The target is a protein from Cyanophyceae annotated as catechol 2,3-dioxygenase or another lactoylglutathione lyase family enzyme.

Target sequence: MKFGHTVIWVDDVVKTVEFYEKAFGLVRRTLLDKGQSIWAEIETGNTTLAFSSSSEAQKLFPGGFHPNDLTQPPPLIQISFITPDVGSAYMRAIGAGAKTLDAPKTQPGGQTIARVRDPNGVLVSLVSG

Starting nanobody, numbered sequentially along the chain: EVQLVESGGGLVQPGGSLRLSCAASGRTSSIPVMGWFRQAPGQEREFVALILWSEVGTDYSDSAKGRFTISRDNAKNTVYLQMNSLKPEDTGVYFCAALLRNRIDDFYWGQGTQVTVSS

The two are predicted to dock like this:
């Protein structure tokens, strides 16, 4: 068993991918336009971060779900990116449109952590390696 | 090419105030984000504050909140850091930073200005 990828359902997959490229310097690997839905993958090293259209989620989960929405409390799932310079990464993410939760703070032991919400309200942390 | 020049550092007693300035020159039609970082000897550079250009958006480190205020004058391409209630732990070199585009290679740093807080 290997951890393959995480899928995040969003209303606008293309804008979300553009945000992750701009905010975090990531590179798209795949973008498949299926007409009424889009599948995208972002290269993150050992695993894949994927995005899919909310329209597909409605077909998969007819009993309902809590959509990703910045105006609502975040779902309690956090994605984390490791970077050697959390302060610069945080400044770039805010400049790209992320909403701040925690400005960079160095913990006892030397690790620095910052937290933001992406435009869909997803929790994202930036962590020193 | 953009150049960032900090000024306003110096020696101040605990509880004192300083105002840092950072002037951007060169090809500066607009700068989406400007900010301040600081570095004590033997320590890593740490985030202090940032400000967005065309929106009312500021953010501060926990150590800066309530004591420091970042502002900018877009007509002069200048960012300021008003530092009040200074403490010895605020001692360090303060660097201005600017992000011109949304890529790591578009990140610009000033030379730094020394702030020393001691009796």
């Amino acid at each position: 068993m290997k951890f393959g990828h995480t899928v995040i359902w969003v209303d606008d997959v293309v804008k979300t991918v553009e945000f992750y490229e701009k905010a975090f310097g990531l590179v798209r690997r795949t973008l498949l336009d299926k007409g009424q839905s889009i599948w995208a993958e972002i290269e993150t090293g050992n695993t894949t971060l994927a995005f899919s259209s909310s329209s597909e989620a409605q077909k998969l989960f007819p009993g309902g779900f809590h959509p990703n929405d910045l105006t609502q409390p975040p779902p309690l799932i956090q994605i984390s990116f490791i970077t050697p310079d959390v302060g610069s990464a945080y400044m770039r993410a805010i400049g790209a449109g992320a909403k701040t939760l925690d400005a960079p703070k160095t913990q006892p032991g030397g690790q620095t952590i910052a937290r933001v919400r992406d435009p869909n309200g997803v929790l994202v942390s930036l962590v020193s390696g | 090419e953009v150049q960032l020049v900090e000024s306003g550092g110096g020696l101040v007693q605990p509880g004192g105030s300083l105002r840092l300035s950072c002037a951007a020159s060169g090809r500066t039609s607009s700068i989406p984000v400007m900010g301040w970082f600081r570095q004590a000897p033997g320590q890593e550079r740490e985030f202090v504050a940032l400000i967005l250009w065309s929106e009312v958006g500021t953010d501060y480190s926990d150590s800066a909140k309530g004591r420091f205020t970042i502002s900018r004058d877009n007509a002069k391409n200048t960012v300021y850091l008003q530092m009040n209630s200074l403490k010895p732990e605020d001692t360090g070199v303060y660097f201005c930073a600017a992000l011109l585009r949304n890529r790591i290679d578009d990140f610009y740093w000033g030379q730094g200005t020394q702030v020393t807080v001691s009796s």

All structures, and all verdicts on whether binding rises, falls or holds, are computed rather than measured.

## Candidate 1

The binder's CDR2 residue Leu50 packs against the target's Tyr90 and Ile94, while Asp59 hydrogen-bonds to Tyr90 and Thr100. How does Leu50→Asn + Asp59→Glu rank against the starting design, our first running best?

The starting design is predicted to bind far more strongly, and the variant cannot be placed reliably. A polar amide probably suits the hydrophobic patch poorly, though the longer acid may share the blame.

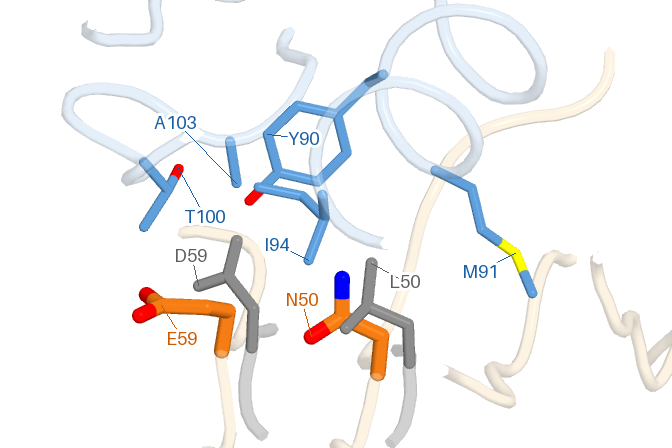
Leu50→Asn + Asp59→Glu near Tyr90, Ile94 and Thr100, with old side chains gray, new ones orange and target residues blue. Each close-up shows one of several predicted models, with close polar atoms joined by dashes; the description keeps to bonds found in a majority of the models.

## Candidate 2

Leu52, in CDR2, only grazes the target's Ile94. Does Leu52→Val enhance binding?

No, predicted binding is about the same, so Leu52 stays. Valine grazes Ile94 too, and shortening so peripheral a side chain seems to cost little.

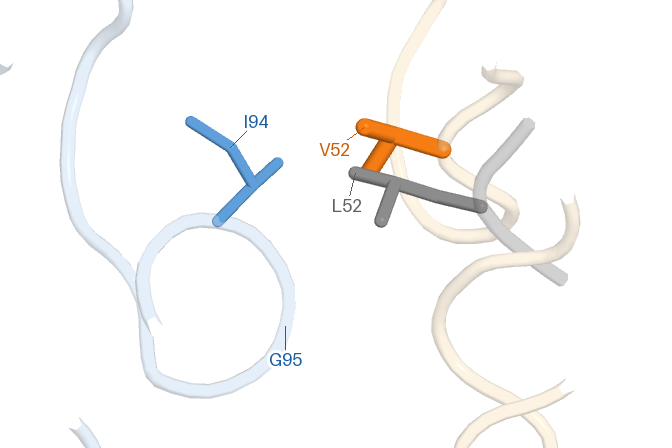
Leu52→Val beside the target's Ile94 and Gly95.

## Candidate 3

Met34 in CDR1 brushes the target's Met91, and Asp105 in CDR3 has no lasting contact. Would adopting Met34→Val + Asp105→Glu improve our hit?

Yes, a large improvement is predicted, and this becomes the running best. Val34 still only brushes Met91, while Glu105 just reaches Arg92. The binder's Val33 and Ile104 gain packing on Gly95, and Phe37 on Ser88, while Phe47 loses Ala103 and Leu99 loses Arg92. The gain may come from a resettled interface, but neither swap can be credited alone.

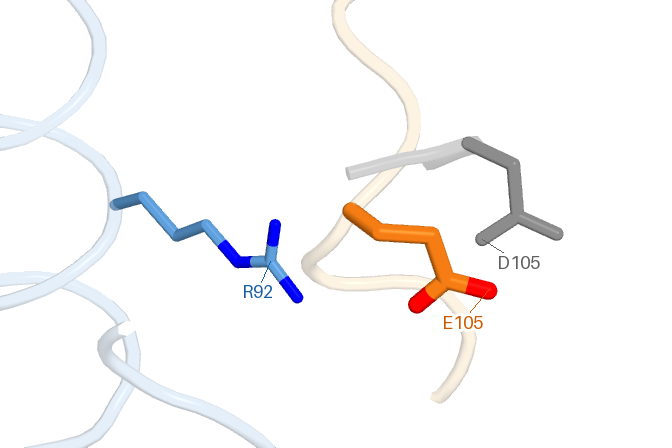
Asp105→Glu near the target's Arg92, with the old binder laid onto the new pose.

## Candidate 4

The binder's Gly35 lightly touches the target's Met91, as Glu105 does Arg92. Which binds more strongly, Gly35→Leu + Glu105→Tyr or the running best?

The running best does, by a wide predicted margin. No credible pose emerges for the variant. Leucine may crowd the space beside Met91, and tyrosine removes a negative charge near Arg92.

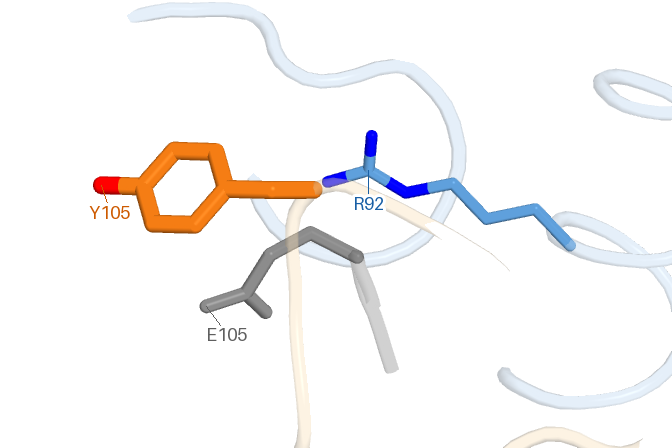
Glu105→Tyr near the target's Arg92, with the variant laid onto the earlier design's pose.

## Candidate 5

Val33 in CDR1 rests on the target's Met91 and Gly95, and Phe107 in CDR3 on Ser88, Met91 and Arg92. Does Val33→Thr + Phe107→Tyr strengthen binding?

No, predicted binding drops sharply and the pose becomes uncertain. Both swaps bring a hydroxyl toward Met91, where it may shed water without adequate compensation.

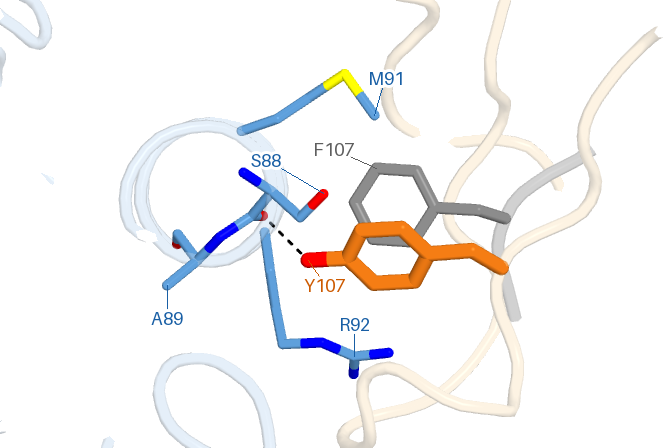
Phe107→Tyr beside the target's Ser88, Met91 and Arg92.

## Candidate 6

The binder's Val33 sits against the target's Met91 and Gly95, while Val34 scarcely meets Met91. Would Val33→Met + Val34→Tyr give us a better hit?

No, it is a major predicted setback, with no dependable pose. The added bulk could obstruct the target's helix or distort CDR1.

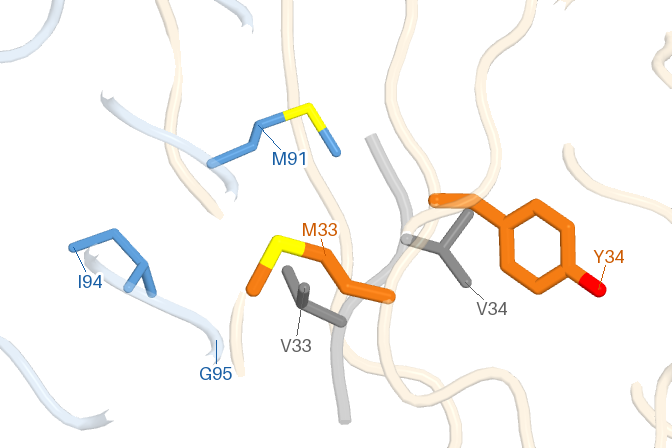
Val33→Met + Val34→Tyr near the target's Met91, Ile94 and Gly95.

## Candidate 7

The binder's Glu105 skims the target's Arg92, and Phe107 covers Ser88, Met91 and Arg92. Where does Glu105→Asp + Phe107→Leu rank against the running best?

The running best is predicted to bind more strongly. Asp105 hydrogen-bonds to Arg92 through its own backbone, and Leu107 keeps Ser88 and Met91 but loses Arg92. Among other shifts, the binder's Leu99 trades Met91 for Arg92, and Ile104 leaves Gly95. Thinner coverage of the helix may outweigh the new bond.

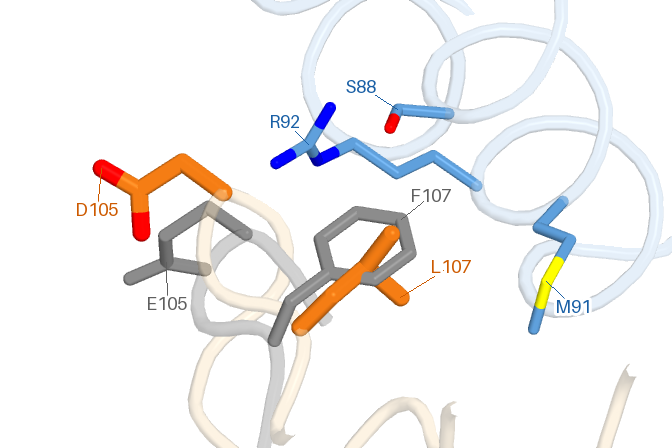
Glu105→Asp + Phe107→Leu beside the target's Ser88, Met91 and Arg92.

## Candidate 8

Again the binder's Glu105 borders the target's Arg92, and Phe107 lies across Ser88, Met91 and Arg92. Does Glu105→Asp + Phe107→Ser enhance binding?

No, predicted binding is much reduced, and no trustworthy pose is found. Only position 107 differs from the previous candidate, so serine serves worse than leucine there, probably because it is too small and polar to cover Met91.

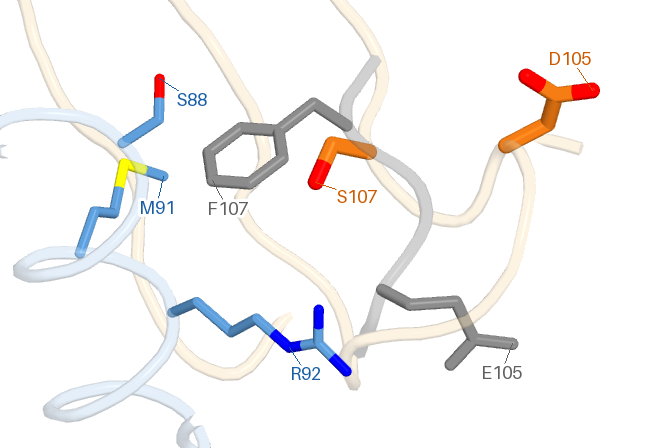
Glu105→Asp + Phe107→Ser near the target's Ser88, Met91 and Arg92, with the variant laid onto the earlier design's pose.

## Candidate 9

The binder's Glu105 has just its faint contact with the target's Arg92. Would Glu105→Gly improve on the running best?

No, it is a predicted setback. Gly105 makes a backbone hydrogen bond to Arg92, and Phe47 and Leu99 regain Ala103 and Arg92. However, the binder's Phe37 loses Ser88, Ala97 loses Met91 and Ile104 loses Lys22. Glutamate evidently matters despite touching so little, perhaps by attracting Arg92 or by steadying CDR3.

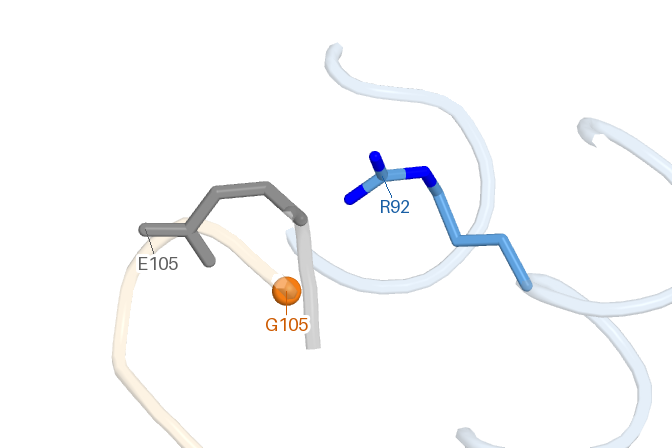
Glu105→Gly near the target's Arg92.

## Candidate 10

Ile104, in CDR3, packs against the target's Lys22 and Gly95. Which is the stronger binder, Ile104→Leu or the running best?

The variant appears stronger in the prediction and becomes the running best. Leu104 keeps those partners and adds Ala96. The binder's Phe47 picks up Ala103 and Leu99 picks up Arg92, while Phe37 releases Ser88. Leucine branches farther from the backbone, which plausibly fits the end of this helix better.

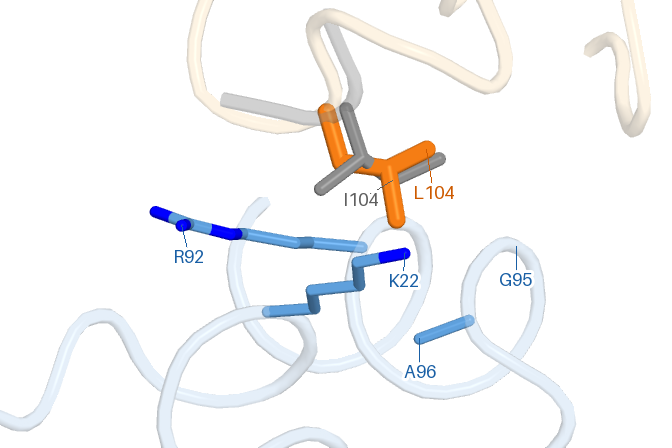
Ile104→Leu among the target's Lys22, Arg92, Gly95 and Ala96.

## Candidate 11

Ser29 in CDR1 makes no steady contact, whereas Phe107 lies on the target's Ser88, Met91 and Arg92. Does Ser29→Phe + Phe107→Glu increase binding?

No, predicted binding falls steeply, leaving no convincing pose. Even with Arg92 nearby, a carboxylate is probably a poor cover for Met91. The part played by Phe29 is unknown.

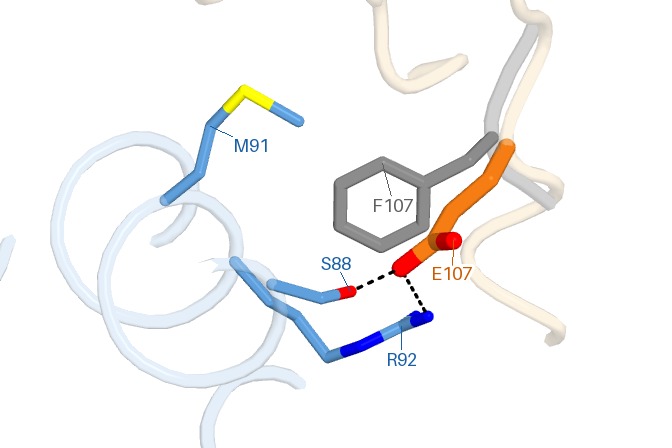
Phe107→Glu beside the target's Ser88, Met91 and Arg92.

## Candidate 12

The binder's Leu104 contacts the target's Lys22, Gly95 and Ala96, and Phe107 contacts Ser88, Met91 and Arg92. Would switching to Leu104→Ala + Phe107→Tyr improve our hit?

No, a large setback is predicted. Ala104 loses steady contact with the target. Tyr107 retains Ser88 and Met91 and hydrogen-bonds to the Ser88 backbone, but drops Arg92. The binder's Arg45 gains a salt bridge with Asp85, and Leu52 packs on Ile94. These additions apparently cannot replace the lost packing, although tyrosine itself may also be unfavorable.

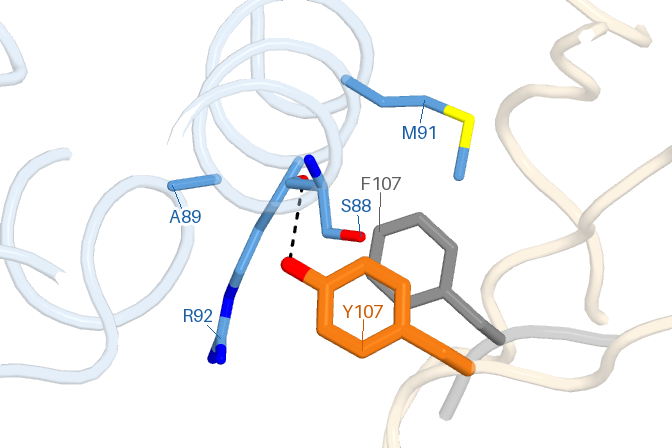
Phe107→Tyr next to the target's Ser88, Met91 and Arg92.

## Candidate 13

The binder's Gly35 and Ala98 each make only glancing contact with the target's Met91. How does Gly35→Met + Ala98→Leu compare with the running best?

The running best is predicted to be far stronger, and the variant's placement is unresolved. These small residues may leave room for Met91 or let the nanobody's own core pack properly, so light contact need not mean spare space.

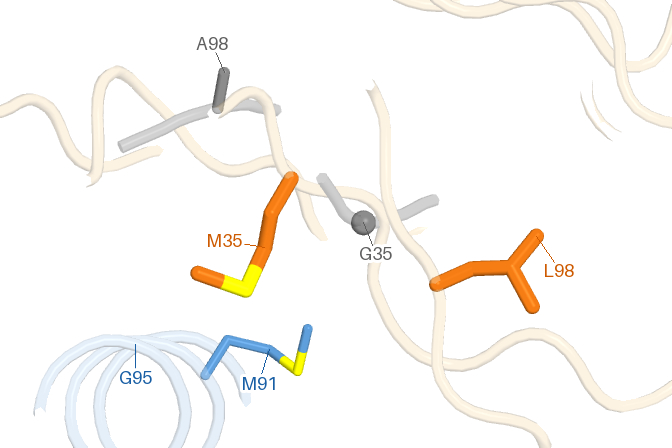
Gly35→Met + Ala98→Leu near the target's Met91 and Gly95.

## Candidate 14

Pro32 in CDR1 leans on the target's Gly95. Asp59 in CDR2 hydrogen-bonds to Tyr90 and Thr100 and also packs on Thr100. Does Pro32→Gln + Asp59→Val enhance binding?

Yes, predicted binding improves, giving a new running best. Gln32 keeps the Gly95 contact and hydrogen-bonds to its backbone, while Val59 packs on Tyr90 and Thr100. The binder's Leu50 gains Met91, though Leu104 loses Gly95 and Phe107 loses Arg92. Glutamine may satisfy an exposed carbonyl at the helix end, and valine may avoid the cost of burying a charge. Either or both could account for the gain.

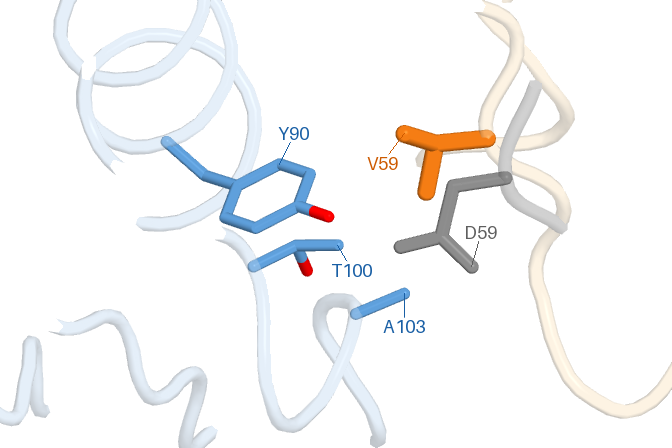
Asp59→Val beside the target's Tyr90, Thr100 and Ala103.

## Candidate 15

The binder's Gly35 just meets the target's Met91, and Leu50 packs on Tyr90, Met91 and Ile94. Would Gly35→Ser + Leu50→Ile be an upgrade?

No, it is predicted to be a long step back. Ser35 now presses on Met91, and Ile50 keeps Met91 and Ile94 but loses Tyr90. The binder's Phe107 regains Arg92 while Leu104 loses Ala96. Serine may crowd Met91, or isoleucine's shape may fit the patch poorly.

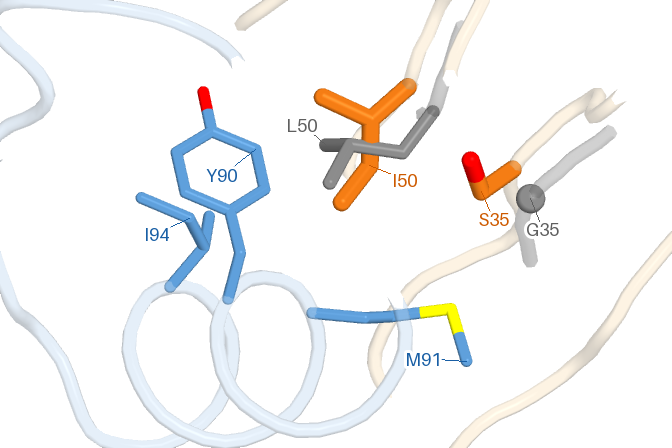
Gly35→Ser + Leu50→Ile beside the target's Tyr90, Met91 and Ile94.

## Candidate 16

Leu52 in CDR2 grazes the target's Ile94, and Leu99 in CDR3 packs on Met91 and Arg92. Which ranks higher, Leu52→Thr + Leu99→Ala or the running best?

The running best has far stronger predicted binding. Thr52 still grazes Ile94, but Ala99 hardly reaches Met91 or Arg92, and the binder's Leu104 loses Ala96. Since position 52 tolerated valine, the shortened residue 99 is the likelier cause, though it is not tested alone.

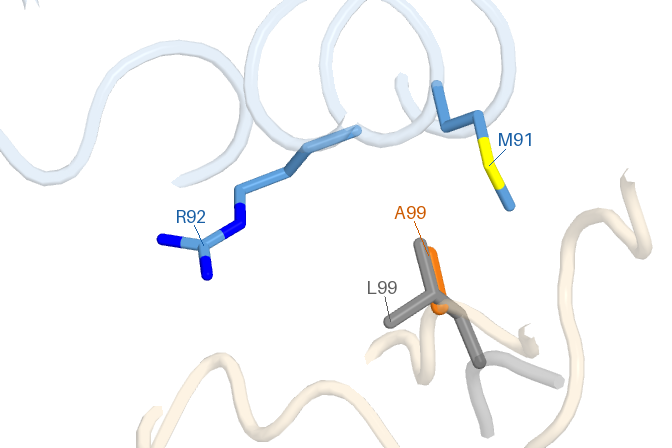
Leu99→Ala near the target's Met91 and Arg92.

## What the predictions favor

The overall best is candidate 14, carrying Pro32→Gln + Met34→Val + Asp59→Val + Ile104→Leu + Asp105→Glu. It is predicted to bind far better than the start, with a confidently modelled interface.

Final sequence: EVQLVESGGGLVQPGGSLRLSCAASGRTSSIQVVGWFRQAPGQEREFVALILWSEVGTVYSDSAKGRFTISRDNAKNTVYLQMNSLKPEDTGVYFCAALLRNRLEDFYWGQGTQVTVSS

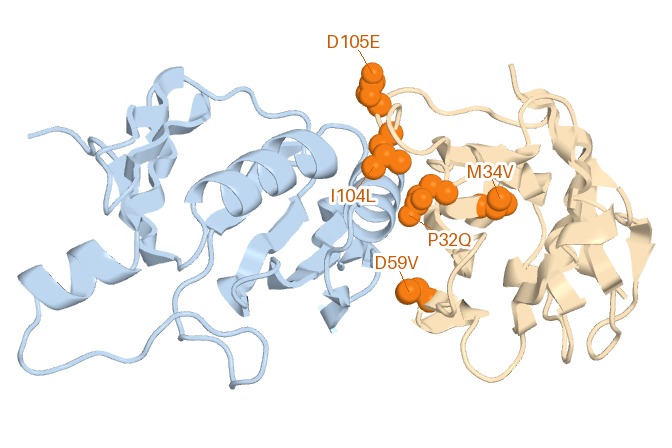
The whole final complex, with the target pale blue, the binder pale orange and side chains that differ from the start as orange spheres.

The predictions favor a close-fitting nonpolar surface around the target's helical Met91, supplied by the binder's Val33, Phe37, Leu50, Ala97, Leu99 and Phe107. The target's Tyr90 takes hydrophobic partners too: the binder's Phe47, Leu50 and Val59. At binder position 104, leucine is preferred to isoleucine, and it ends up against the target's Arg92 and Ala96.

Polar groups are favored around the rim. The binder's Gln32 bonds to the backbone of the target's Gly95, and framework residues Arg45 and Asp62 form salt bridges with the target's Asp85 and Lys105. At binder position 105, near the target's Arg92, glutamate does better than glycine.

The predictions argue against enlarging the binder's Gly35 or Ala98, adding bulk at 33 and 34, shrinking Leu99, Leu104 or Phe107, and making 33, 50 or 107 more polar, though these warnings rest on paired swaps. Above all, they discourage giving up snug packing on this helix in exchange for an extra hydrogen bond.